# An antibody Fv against a bacterial T9SS C-terminal domain

The binder covers a surface of strands and adjoining loops, mixing greasy and charged side chains, on a bacterial T9SS C-terminal target domain-containing protein. Every structure here, and every conclusion about binding, is computed rather than measured.

Target: MPIAAELSDPFNPSTQITFSLKENARVSLSVYDVLGRQVASLVDGQMIHGQHTITFDGTTLPSGLYICRLKTDSFSDEIKMLLLK

Starting design: VH: QVQLVQSGAEVKETGESLNISCKVSGNSLVRYAISWVRQMPGNGLEWMGRIDLEDSVTNYRPSFQGHVTISADKSTSTAYLQWRSLKASDTAMYYCARSVVFRWDGILYYGPFIIWGQGTMVTVSS VL: EIVMTQSPLTLPVTPGAPASISCRSSQSLLDSDGYSYLDWYLQKPGQSPQLLIYLAKVRFSGVPDRFSGSGSGTDFTLKISRVEAEDVGVYYCMQNLKGSDFGQGTRLEIK

Numbering is sequential along each chain, not an antibody scheme. Residues marked heavy or light are the binder's; all others are the target's. Each variant is built on, and compared with, the working design, the best so far.

## Heavy-chain loops along the strands

I would be grateful to learn whether the heavy L29->S variant, in CDR-H1, is expected to keep, gain or lose binding.

Result: It is predicted to gain, and becomes the working design. Serine preserves leucine's contact with Y32 and backbone hydrogen bond to R69, while neighbouring heavy V30 and heavy R31 reach I67 and E78. A smaller side chain may let the loop settle closer.

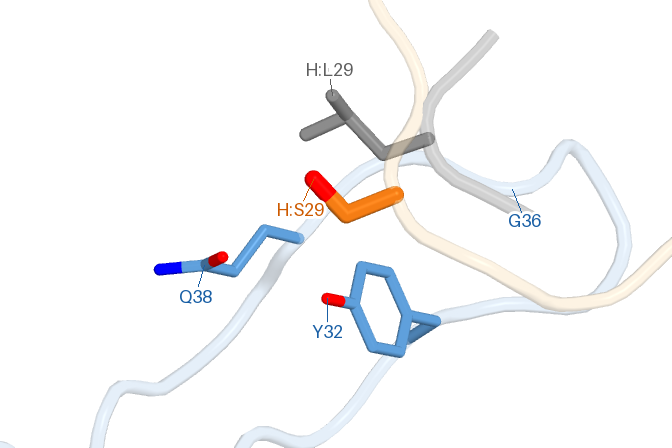
Heavy L29->S near target Y32, G36 and Q38, with the old side chain gray, the new one orange and target residues blue. These views use one predicted model apiece and draw its polar contacts as dashes; some don't hold up in repeat predictions, and the text doesn't count them.

Could you tell me how binding shifts, if at all, with heavy W104->D in CDR-H3?

Result: Predicted binding shifts upward, and the substitution stays. Neither side chain holds a steady target contact here, so the cause is unclear, although heavy R103 gains a salt bridge to E78.

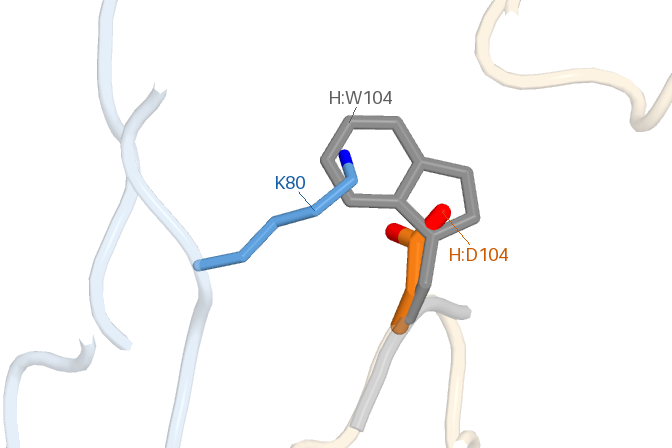
Heavy W104->D with target K80.

After heavy R103->N, next door, how well does this binder bind?

Result: Better, by prediction, and asparagine is carried forward. Arginine's salt bridges to D77 and E78 and hydrogen bond to S76 disappear, while a backbone hydrogen bond to E78 remains. Heavy D104 now pairs with K80, and heavy F102 reaches L65. The loop's overall fit seems to outweigh arginine's charge pairs.

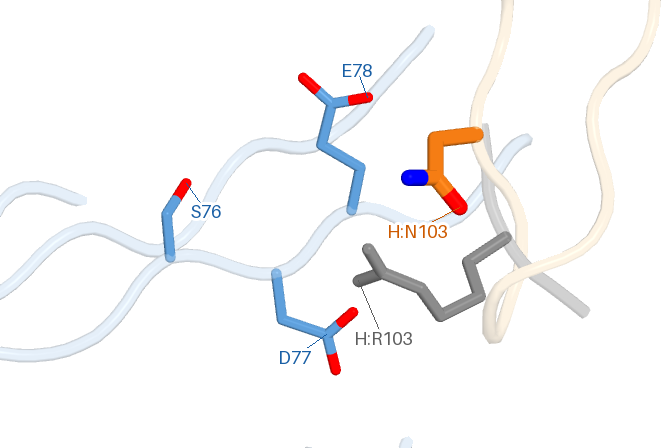
Heavy R103->N beside target S76, D77 and E78.

## The loop around target V34 and L35

Is a variant combining heavy R98->L, heavy V101->D, light D33->E and light Y54->R expected to keep, gain or lose binding?

Result: It is predicted to lose heavily and is set aside. Previously, heavy R98 hydrogen-bonds to the L35 backbone, heavy V101 grazes I67, light D33 pairs with K80, and framework residue light Y54 touches V34 and bonds to the L65 backbone. The variant has no reliable modelled placement. New charges beside greasy residues could hurt, but no single substitution can be blamed.

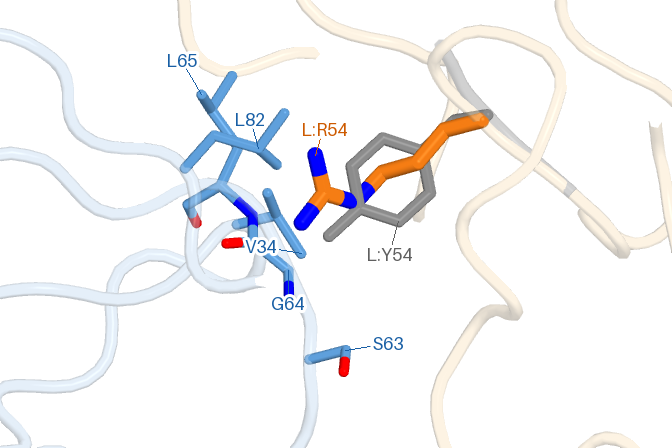
Light Y54->R, with the variant laid onto the earlier pose, near target V34, S63, G64, L65 and L82.

How does binding shift with heavy Y32->W in CDR-H1?

Result: Predicted binding hardly shifts, and the working design stands. Tyrosine has no steady contact, whereas the larger tryptophan lies against L35 and G36. Extra contact alone brings no clear benefit.

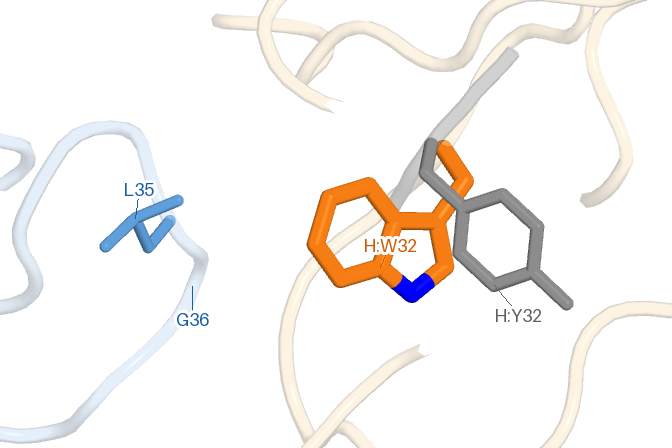
Heavy Y32->W beside target L35 and G36.

After heavy I114->D in CDR-H3, how well does the binder bind?

Result: Far less well in the prediction, so the variant is dropped. Isoleucine rests against V34 and L35; aspartate retains only L35. In this pose, a charge pressed against a hydrophobic loop is probably costly.

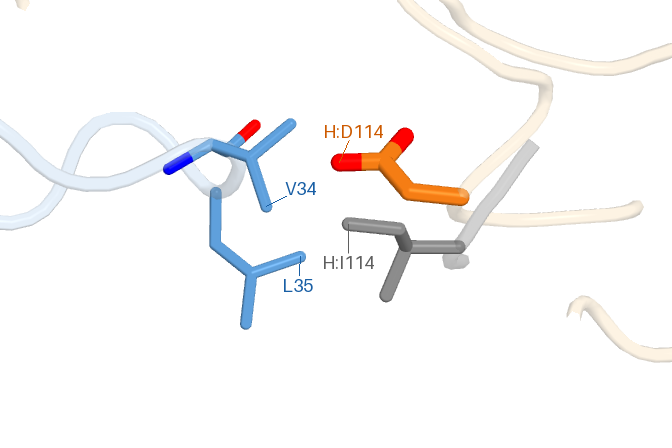
Heavy I114->D beside target V34 and L35.

## The light chain's CDR-L2

Should we expect light V58->N to keep, gain or lose binding?

Result: A large loss is predicted, and valine stays. It brushes S63, G64, L82 and L84, while asparagine brushes only L84. Heavy V100 also leaves V34, though salt bridges appear elsewhere. Such faint local contacts do not readily explain so large a loss.

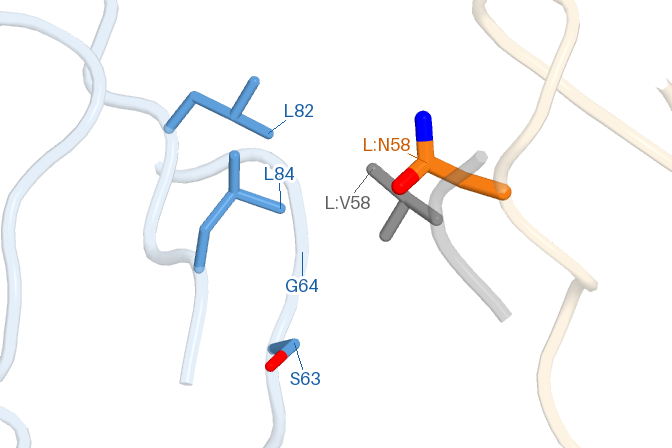
Light V58->N near target S63, G64, L82 and L84.

Which way, if any, does binding shift with light L55->G?

Result: Predicted binding shifts downward, and glycine is not kept. Leucine nestles against L65 and L82. Glycine, with no side chain, has no steady contact, presumably leaving this greasy patch less covered.

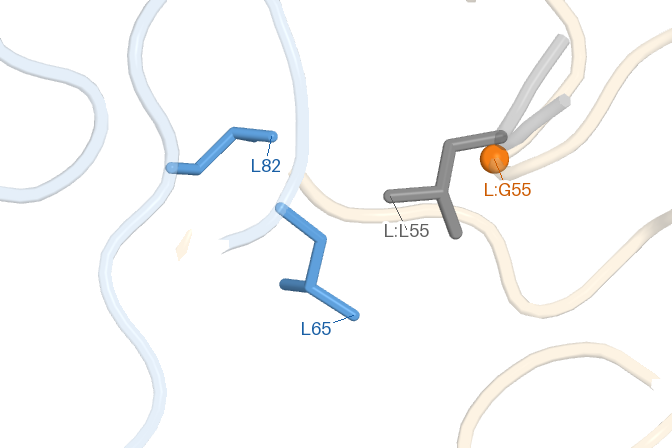
Light L55->G beside target L65 and L82.

And after light L55->P, how well does it bind?

Result: Much less well than the working design, by prediction, so leucine remains. Proline loses L65 and only skims L82. Like glycine it lacks leucine's reach, and its ring may also strain the loop.

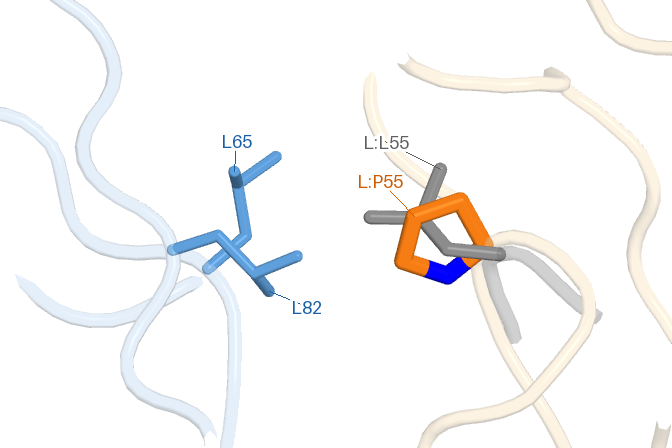
Light L55->P beside target L65 and L82.

## Around target K80

Is a variant with heavy Y32->W, heavy F102->I, heavy Y109->Q and heavy I114->D expected to keep, gain or lose binding?

Result: A large gain is predicted, and all four substitutions enter the working design. In CDR-H3, heavy I102 touches V34, I67 and K80, where phenylalanine touched L65 and I67. Heavy Q109 hydrogen-bonds to K80, which tyrosine simply leaned against. Heavy W32 meets G36, and heavy D114 gives up isoleucine's hold on V34 and L35, only grazing the latter.

The pose shifts, adding backbone hydrogen bonds from heavy S28 to K71 and heavy R31 to Y32. Alone, heavy Y32->W is neutral and heavy I114->D harmful in the predictions; the new pose may spare the aspartate a greasy environment. Credit belongs to the combination.

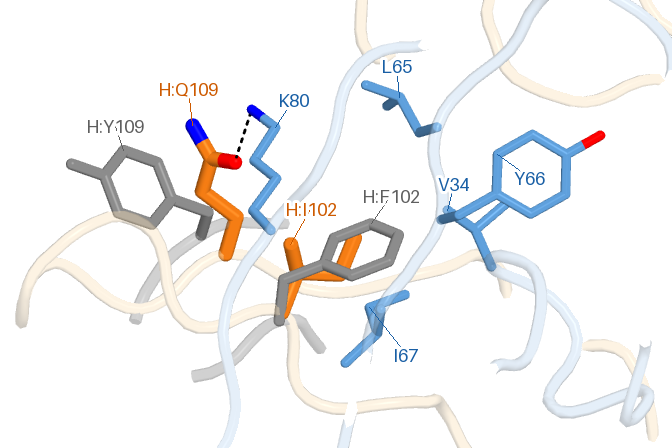
Heavy F102->I and heavy Y109->Q among target V34, L65, Y66, I67 and K80.

How does binding shift with light D33->V in CDR-L1?

Result: It shifts downward in the prediction, and aspartate stays. Valine touches L82 but surrenders the L65 contact and the salt bridge to K80. A negative charge apparently suits this spot better.

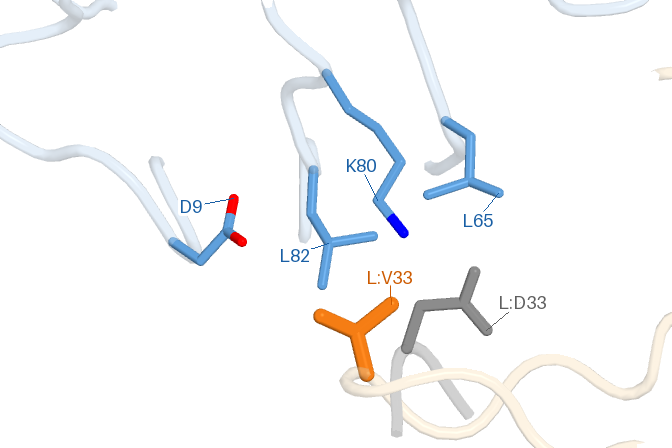
Light D33->V near target D9, L65, K80 and L82.

After heavy N103->R, restoring the starting residue, how well does the binder bind?

Result: Far less well, as modelled, so asparagine remains. It hydrogen-bonds to E78 and pairs backbone to backbone with K80. Arginine loses these bonds and brings its positive charge near K80, probably causing repulsion. Both comparisons at this position favor the smaller, neutral residue.

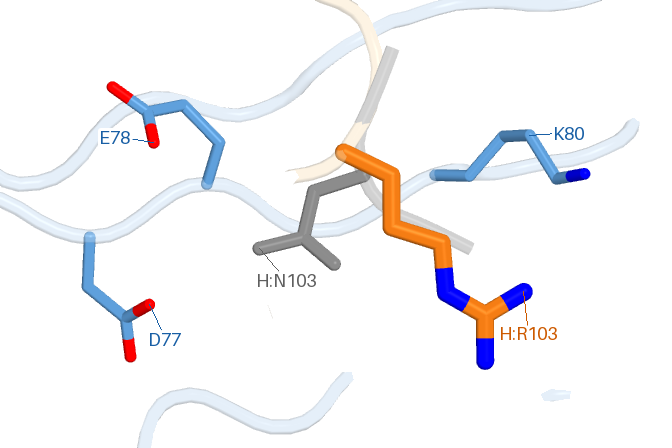
Heavy N103->R near target D77, E78 and K80.

Would heavy D104->K be expected to keep, gain or lose binding?

Result: It is predicted to lose a great deal and is discarded. Aspartate forms a salt bridge with K80; lysine instead pairs with D77 and touches I79. The pose shifts, and the backbone bonds to K71 and Y32 vanish. The replacement salt bridge apparently cannot compensate.

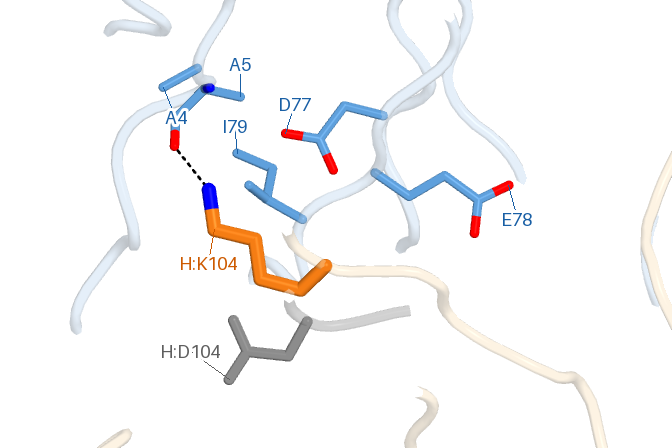
Heavy D104->K, with the old binder laid onto the new pose, near target A4, A5, D77, E78 and I79.

## Around target Y32 and R69

How does binding shift with heavy V30->W in CDR-H1?

Result: Predicted binding drops sharply, and valine stays. Tryptophan keeps valine's contacts with Y32 and G36 and spreads over I67, R69 and E78. However, the pose moves and the loop's backbone bonds to R69, K71 and Y32 break, suggesting that the ring is too bulky.

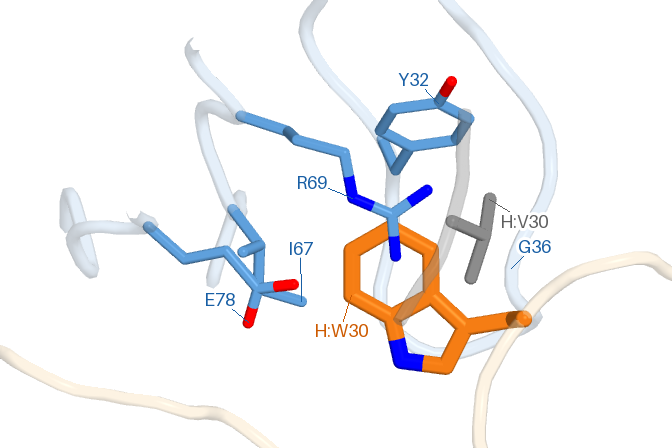
Heavy V30->W among target Y32, G36, I67, R69 and E78.

After heavy S29->N, heavy D114->N, light Y37->L and light L55->S together, how well does it bind?

Result: Far less well, by prediction, and none is kept. Heavy N29 retains the R69 backbone bond and adds contact with Y32, while heavy N114 bonds to the V34 backbone and rests against L35. Light position 37, in CDR-L1, loses faint contacts with L65 and K80, as light position 55 does with V34 and L65. The pose shifts and the backbone bonds to K71 and Y32 go, but the individual effects cannot be separated.

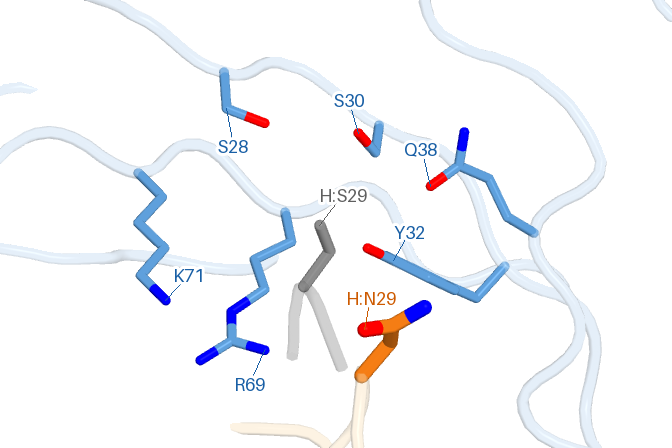
Heavy S29->N near target S28, S30, Y32, Q38, R69 and K71.

Is heavy R31->L, in CDR-H1, expected to keep, gain or lose binding?

Result: A large loss is predicted, so arginine stays. It lies along R69, forms a salt bridge with E78 and makes a backbone bond to Y32. Leucine keeps only the R69 contact, and heavy E54 in CDR-H2 loses its links to R69 and S76. Arginine probably helps organize this charged cluster.

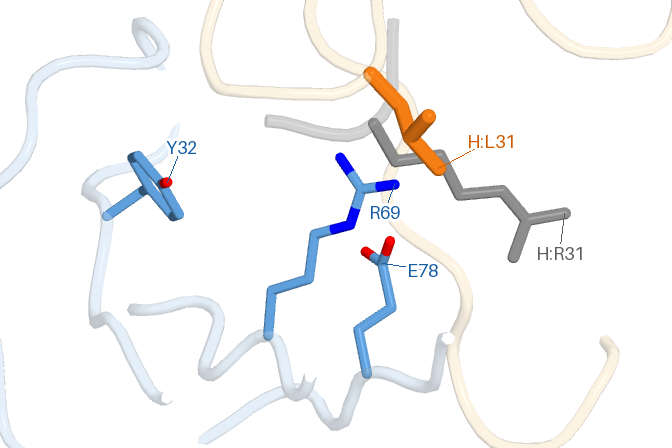
Heavy R31->L beside target Y32, R69 and E78.

## What this target wants

The best design carries heavy L29->S, Y32->W, F102->I, R103->N, W104->D, Y109->Q and I114->D, with the light chain unchanged. It is predicted to bind far better than the start, with a confidently modelled interface.

Final design: VH: QVQLVQSGAEVKETGESLNISCKVSGNSSVRWAISWVRQMPGNGLEWMGRIDLEDSVTNYRPSFQGHVTISADKSTSTAYLQWRSLKASDTAMYYCARSVVINDDGILQYGPFDIWGQGTMVTVSS VL: EIVMTQSPLTLPVTPGAPASISCRSSQSLLDSDGYSYLDWYLQKPGQSPQLLIYLAKVRFSGVPDRFSGSGSGTDFTLKISRVEAEDVGVYYCMQNLKGSDFGQGTRLEIK

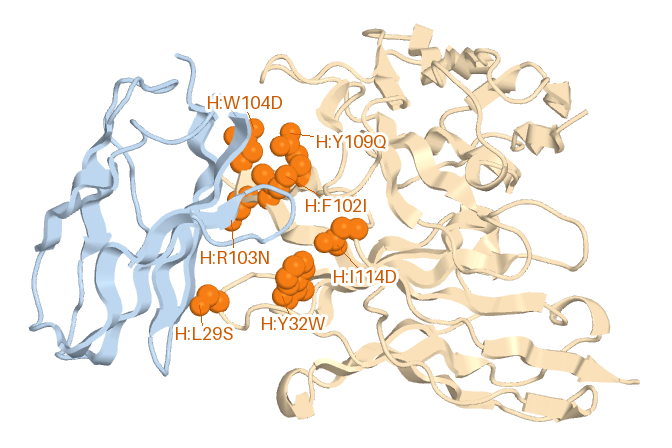
The final complex, with the target pale blue, the binder pale orange and side chains that differ from the start as orange spheres.

The predictions favor a CDR-H1 whose backbone bonds to Y32, R69 and K71, with compact side chains at heavy 29 and 30 and arginine at heavy 31 to pair with E78. Around K80 they favor acidic and neutral polar partners: heavy D104, light D31 and light D33 for salt bridges, and heavy N103 and heavy Q109 for hydrogen bonds. Hydrophobic V34, L35, L65 and I67 are covered by greasy or aromatic residues, including heavy V100, heavy I102, light Y35, light Y54 and light F60.

The predictions argue against positive charge at heavy 103 or 104, a bulky ring at heavy 30, glycine or proline at light 55, and asparagine at light 58. Aspartate at heavy 114 is favored only with its accompanying substitutions, and added contacts offer little when they cost the backbone bonds along the strands.